Interviewer: What is the target, and what is its site like?

Designer: It is a bacterial CBS domain-containing protein. The site combines a largely hydrophobic helical surface with a charged patch of arginines and aspartates.

Interviewer: The target's sequence is: MPGKVSDYMTRKLITISPEKGIREAYFLMRDKDIRHLPVVENDALVGIISDRQLRRPNWADESPDIEHPYLLSDDLTVGDVMIKDIITCHTYETLSKANQKLLDHNIGAMPVLDKTGDLVGMLSAVDLLAALQDILKREKSQKKLRT

The starting design, a 64-residue minibinder, is: SEKVERALKLYNDYKKELKEKYEKVKEEMKAKGYSDSQIEEYFQISVEYALEQFLLKLIQAVLQ

The two are predicted to dock like this:
Amino acid sequence: MPGKVSDYMTRKLITISPEKGIREAYFLMRDKDIRHLPVVENDALVGIISDRQLRRPNWADESPDIEHPYLLSDDLTVGDVMIKDIITCHTYETLSKANQKLLDHNIGAMPVLDKTGDLVGMLSAVDLLAALQDILKREKSQKKLRT
Amino acid sequence: SEKVERALKLYNDYKKELKEKYEKVKEEMKAKGYSDSQIEEYFQISVEYALEQFLLKLIQAVLQ
Repeated sequence: MPGKVSDYMTRKLITISPEKGIREAYFLMRDKDIRHLPVVENDALVGIISDRQLRRPNWADESPDIEHPYLLSDDLTVGDVMIKDIITCHTYETLSKANQKLLDHNIGAMPVLDKTGDLVGMLSAVDLLAALQDILKREKSQKKLRT
Repeated sequence: SEKVERALKLYNDYKKELKEKYEKVKEEMKAKGYSDSQIEEYFQISVEYALEQFLLKLIQAVLQ
């Protein structure tokens, strides 16, 4: 069961190009209330960047230093820091397989490709939560129709 | 199903528990001299990641 990635993926993509500054990427994610941006150049997916990647404080990972908080650089571009080994899924994949892929790679969202390899959406943990809730609603409706 | 309802309840209970725990941590960090922005970053990074991964684990258990 239940659906495929295409049934629940977010289709309205917000993207960024690799020459943009990382501060612009950070504030775009905050303004749009998204935590991952696919990086697109010449209509091709070339990377991914996340807000966690840009805000990761030194004191949270290593020996914390209160006086040196993690700061966004004015000089770095998206291309300088983006993840190029992109974990993706396909529109036709099951939700279970896609969810496992997110778990296996310790990520919260990934780009979705169609059969031709074109970027057509994003799939996130929030999308999968919505899918779970939708499955429950369908099961309750089907049970009532039988009784 | 009962599995889905249980998973959603566990997620919401964990979310509430983390928020309550975080409020205590926030007060301790203020007492130690952390700025509001440092506290906000710690909360967003640590709590958001934990909730996201917990949710994915719950979803996988239901879908399997």

How do they fit together?

Designer: The binder's second helix makes most of the contacts, running from the target's Arg55 and Arg35 toward Leu103 and Leu132, while its first helix rests against the target's Leu132 and Leu136. All the structures and outcomes here are computed, with nothing measured.

Interviewer: The first round makes two replacements in the second helix, Q44R and E48L. What happens?

Designer: The pair is predicted to bind better and becomes the parent sequence. Gln44 hydrogen-bonds to the target's Arg55, whereas Arg44 forms salt bridges with its Asp33 and Asp51 and hydrogen-bonds to its Ile34 backbone, despite lying near the positive Arg35. Leu48 only grazes the target but removes a negative charge beside Asp51. Both plausibly suit these acidic residues, though their contributions can't be separated.

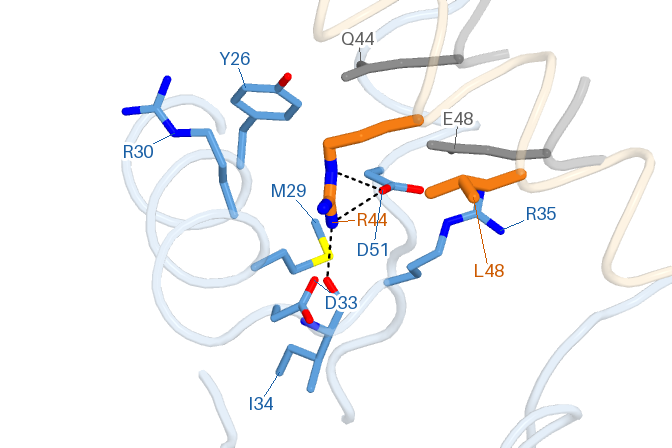
Q44R and E48L near the target's Asp33, Ile34, Arg35 and Asp51, with old side chains gray, new ones orange and target residues blue. Dashes in these pictures mark polar contacts in a single prediction; a bond that most other predictions lack is treated as absent in the text.

Interviewer: What about S1K with Q60N?

Designer: Computed binding goes down, so the parent sequence stays. Lys1, at the binder's tip, keeps the backbone hydrogen bond to the target's Glu139. Gln60 hydrogen-bonds to the target's Asn99 and Gln100, but the shorter Asn60 only rests against Leu103. Lost reach is the likelier cause.

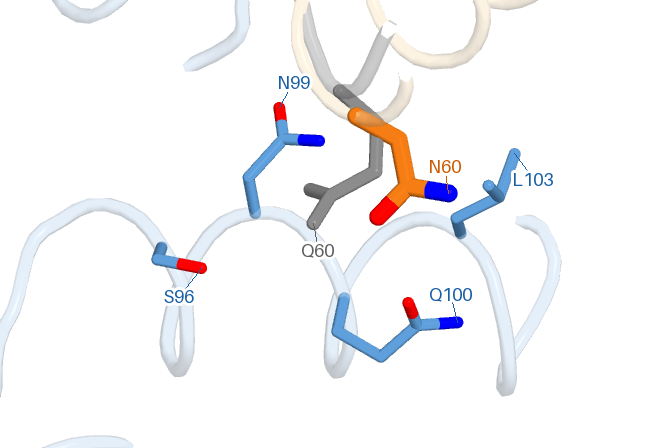
Q60N with the target's Ser96, Asn99, Gln100 and Leu103.

Interviewer: And I59A on its own?

Designer: It is predicted to strengthen binding and is carried forward. Ile59 lies against the target's Asn99 and Leu128, while Ala59 touches Leu128 and Leu132. The binder's Leu56 also gains contact with Leu128, and its Leu63 with Leu95. A smaller side chain may let the helix settle more snugly.

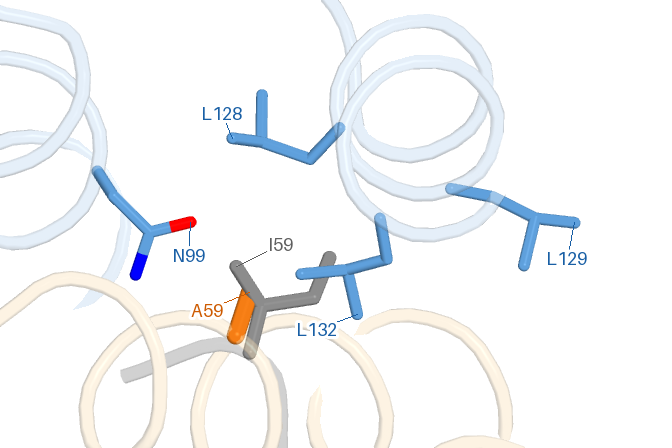
I59A among the target's Asn99, Leu128 and Leu132.

Interviewer: How does V62A fare, one turn along the helix?

Designer: It is predicted to be tolerated, with no real gain, and isn't kept. Val62 sits against the target's Leu132, which alanine hardly reaches, so that contact seems to contribute little.

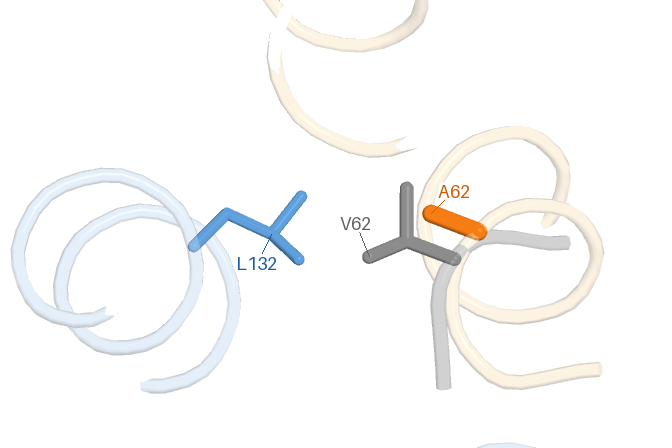
V62A beside the target's Leu132.

Interviewer: Next come L48E and A59T.

Designer: Together they are predicted to weaken binding, and both are dropped. Glu48 gains a salt bridge to the target's Arg35 but puts negative charge back beside Asp51. Thr59 trades the target's Leu128 for Asn99, and the binder's Leu56 loses Leu128 too. Repulsion, crowding by the branched threonine, or both could be responsible.

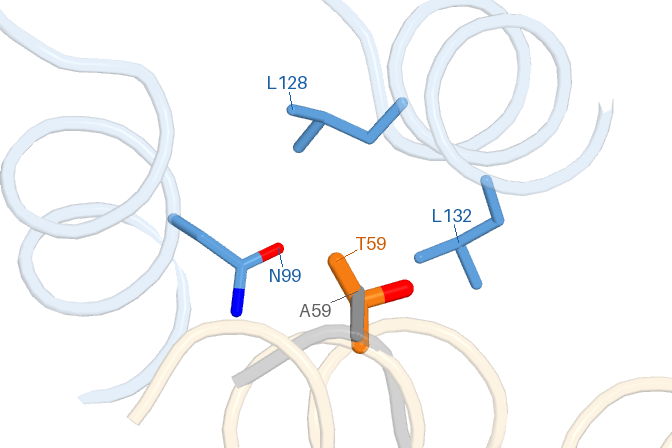
A59T with the target's Asn99, Leu128 and Leu132.

Interviewer: What does R44K do?

Designer: This replacement is predicted to be very damaging, so arginine stays. Lys44 holds no stable contact where Arg44 engages the target's Asp33, Asp51 and Ile34. The binder shifts, and its Val4 leaves the target's Leu132 and Leu136. Positive charge alone seems insufficient: arginine's longer reach and broad guanidinium group can serve several partners at once.

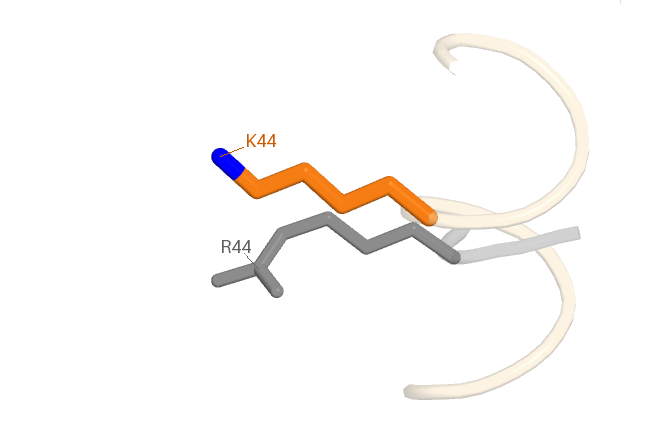
R44K, with the old binder laid onto the new pose and no target residue close enough to draw.

Interviewer: What about V4L in the first helix and S46T in the second?

Designer: Computed binding stays about level, and neither is adopted. Leu4 keeps valine's contacts with the target's Leu132 and Leu136 and adds Ile135, so either hydrophobic residue appears to fit. Neither serine nor threonine at 46 has a lasting contact with the target.

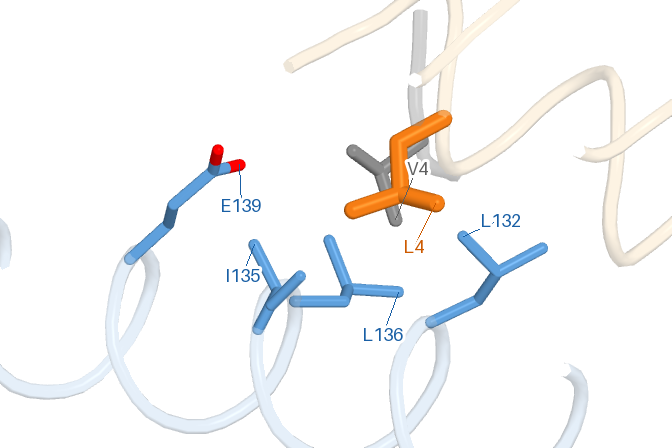
V4L near the target's Leu132, Ile135 and Leu136.

Interviewer: And L56A together with A59H?

Designer: That design is predicted to bind far worse and is discarded. In the parent sequence, Leu56 nestles among the target's Leu102, Leu103, Ala125 and Leu128, with Ala59 close by. The variant has no reliable predicted placement, so its contacts can't be read. Emptying that hydrophobic pocket or putting a bulky polar ring beside it might each do harm.

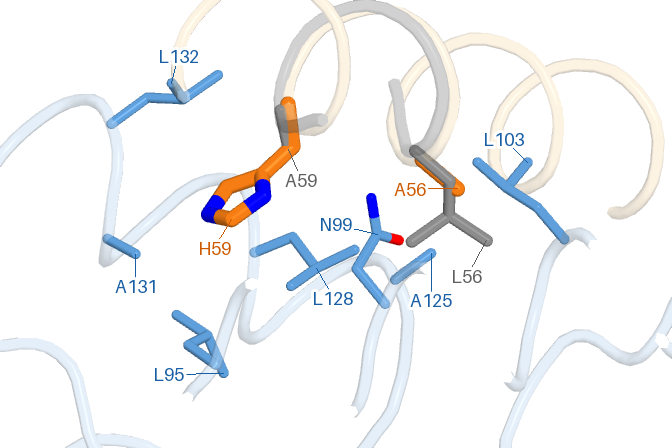
L56A and A59H with the target's Asn99, Leu103, Ala125, Leu128 and Leu132.

Interviewer: The next round shortens two acidic side chains, with E41D and E52D.

Designer: The combination is predicted to be advantageous and becomes the parent sequence. Asp41 keeps glutamate's hydrogen bond to the target's Tyr26 and salt bridge to Arg55, and adds a salt bridge to Arg30. Asp52 preserves the salt bridge to the target's Arg35 and the contact with Ala125. The Arg30 pairing is an appealing explanation, but neither replacement is tested alone.

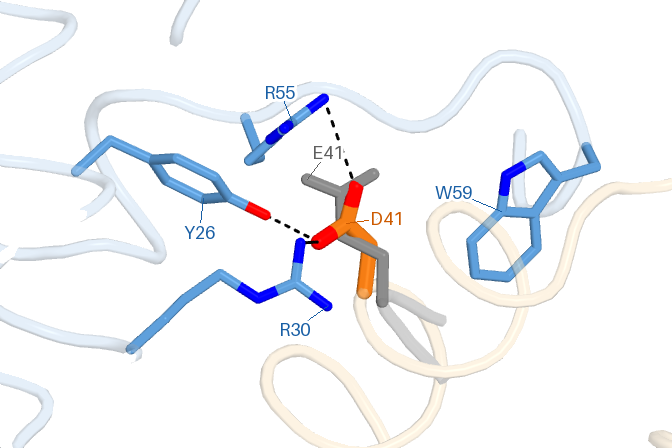
E41D with the target's Tyr26, Arg30 and Arg55.

Interviewer: What comes of Q53M and L56F?

Designer: They are predicted to make little difference, so the parent sequence stands. Met53 gives up glutamine's hydrogen bond to the target's Ile107 backbone and leans on Asn106 and Ile107 instead. Phe56 keeps leucine's contacts and extends to the target's Gly108 and Ser124. The pocket seems to accept a ring, though gains and losses could cancel.

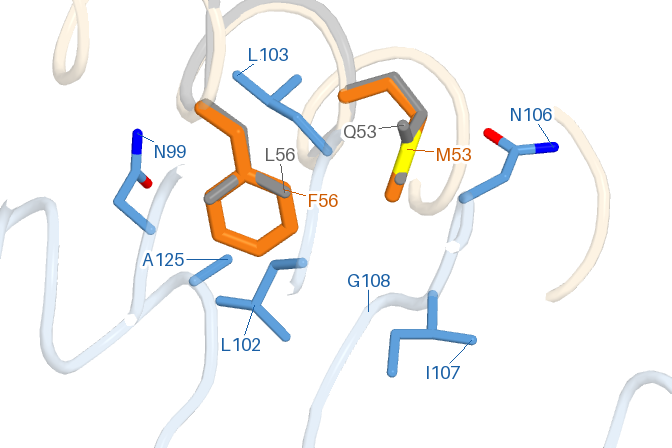
Q53M and L56F near the target's Leu102, Leu103, Asn106, Ile107 and Gly108.

Interviewer: And if L56F is paired with E2G instead?

Designer: Again computed binding hardly moves, and neither is retained. Glu2 has no persistent target contact, Gly2 just brushes the target's Glu139, and the binder's Ser1 loses its hydrogen bond there. Phe56 fills the pocket much as before, suggesting that the extra contacts bring no advantage over leucine.

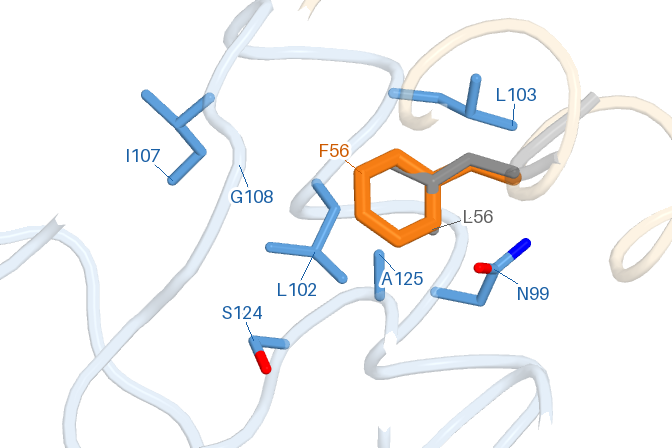
L56F among the target's Leu102, Leu103, Gly108, Ser124 and Ala125.

Interviewer: What about S37D, near the start of the second helix?

Designer: It is predicted to be neutral and isn't carried forward. Serine and aspartate both only skim the target's Arg30. An opposite charge nearby apparently adds little without a direct pairing.

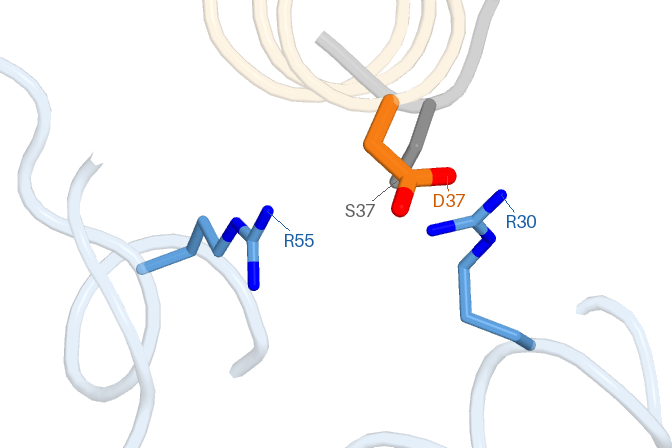
S37D near the target's Arg30 and Arg55.

Interviewer: How does L55P turn out?

Designer: Computed binding falls sharply, so leucine remains. Leu55 lies against the target's Ala125 and Leu129, while the proline variant can't be placed with confidence. Proline lacks the backbone NH a helix needs, so it probably distorts the main binding helix as well as removing leucine's hydrophobic contacts.

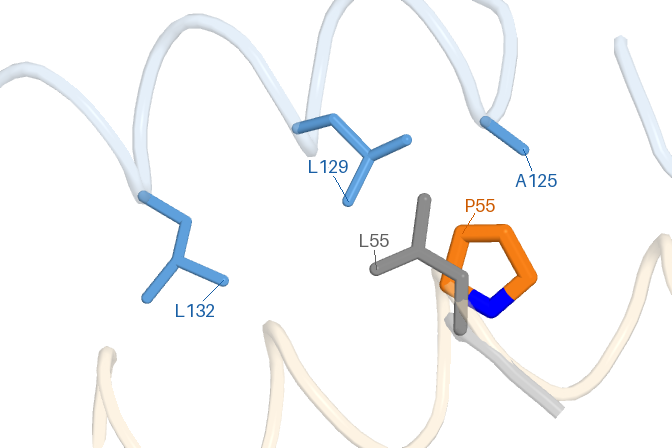
L55P with the target's Ala125, Leu129 and Leu132.

Interviewer: Now take R44H with V62Y.

Designer: These are predicted to weaken binding greatly and are set aside. His44 hydrogen-bonds to the target's Asp51 and touches Arg55, but lacks arginine's salt bridges and its bond to the Ile34 backbone. The binder's Asp41 also loses the target's Tyr26 and Arg30, and Tyr62 lacks valine's contact with Leu132. Given the lysine result, I suspect position 44, although tyrosine may contribute.

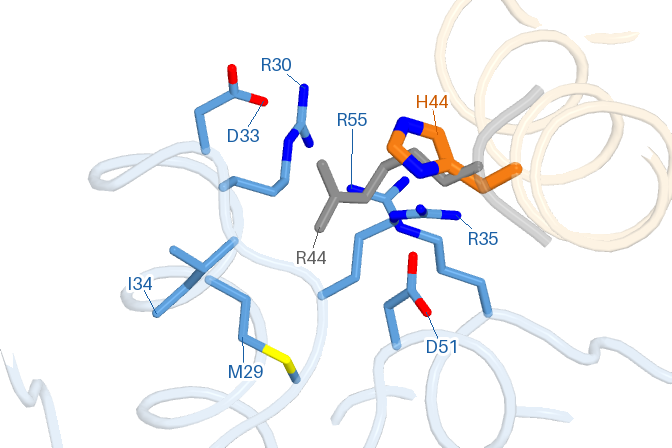
R44H with the target's Asp33, Ile34, Asp51 and Arg55.

Interviewer: What happens with D41Y and L56N?

Designer: The pair is predicted to be severely damaging, and the parent sequence is unchanged. Tyr41 exchanges aspartate's links to the target's Tyr26, Arg30 and Arg55 for a hydrogen bond to the Asp51 backbone, and the binder's Arg44 loses Asp33. Asn56 hydrogen-bonds to the target's Asn99 but, of leucine's hydrophobic partners, keeps only Leu103. Both the charged patch and the pocket suffer, so either could explain it.

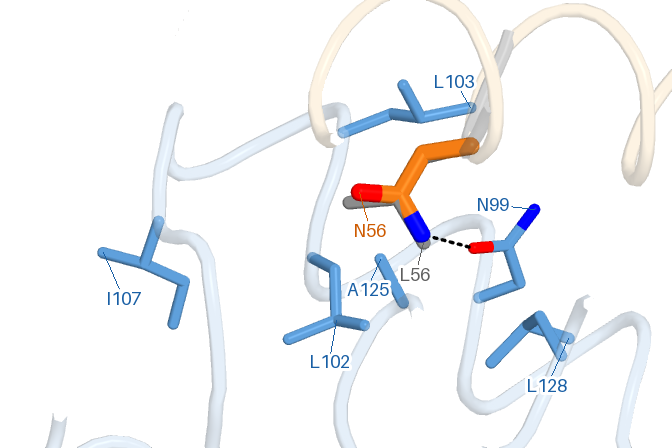
L56N with the target's Asn99, Leu102, Leu103, Ala125 and Leu128.

Interviewer: And L56Y with A59L?

Designer: This variant is predicted to bind much worse and isn't kept. Tyr56 retains leucine's contacts and adds hydrogen bonds to the target's backbone at Gly108 and Ala125. Leu59 touches the target's Asn99 and Leu128 as well as alanine's partner, Leu132. Yet the binder's Gln60 loses its hydrogen bonds to Ser96 and Asn99. The added bulk may push this end of the helix out of position, though neither replacement is isolated.

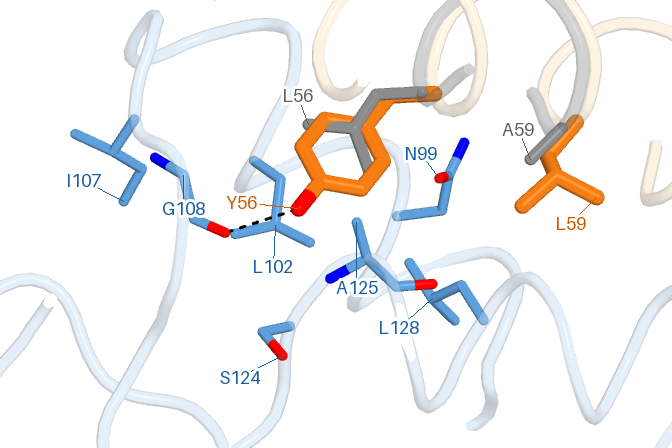
L56Y and A59L near the target's Asn99, Gly108, Ala125 and Leu128.

Interviewer: Which design comes out best overall?

Designer: The one carrying Q44R, E48L, I59A, E41D and E52D, which is predicted to bind far better than the start, with a confidently modelled interface. Its sequence is: SEKVERALKLYNDYKKELKEKYEKVKEEMKAKGYSDSQIEDYFRISVLYALDQFLLKLAQAVLQ

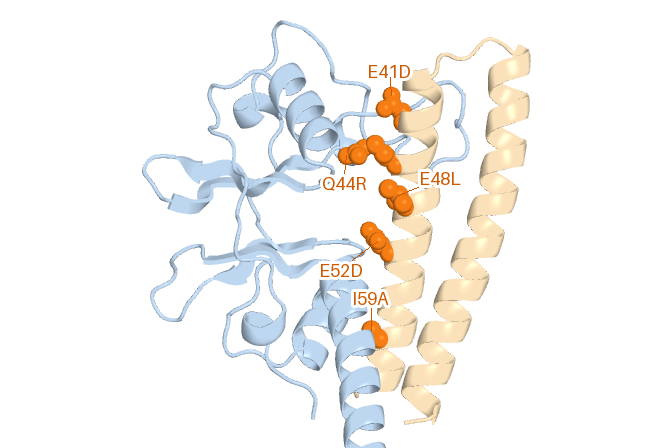
The final complex, with the target pale blue, the binder pale orange and side chains that differ from the start as orange spheres.

Interviewer: So what does this target want from a binder?

Designer: At the charged patch, the predictions favor arginine at binder position 44, reaching the target's Asp33, Asp51 and Ile34 backbone. They favor acidic residues on either side, with Asp41 meeting the target's Arg30 and Arg55, and Asp52 meeting its Arg35. Uncharged leucine appears to suit position 48, near the target's Asp51.

On the hydrophobic surface, they favor leucine at binder position 55, leucine or phenylalanine at 56, and a small alanine at 59. Glutamine at 60 has the reach to hydrogen-bond with the target's Ser96, Asn99 and Gln100. Positions 2, 4, 37, 46, 53 and 62 tolerate some change.

The clearest things to avoid are lysine at 44, isoleucine at 59 and proline within the binding helix. Paired replacements also caution against histidine at 44, losing the acid at 41, small or polar residues at 56, other larger residues at 59 and a shorter side chain at 60. Throughout, the predictions favor side chains whose size and charge fit their partners over those that simply touch more of the target.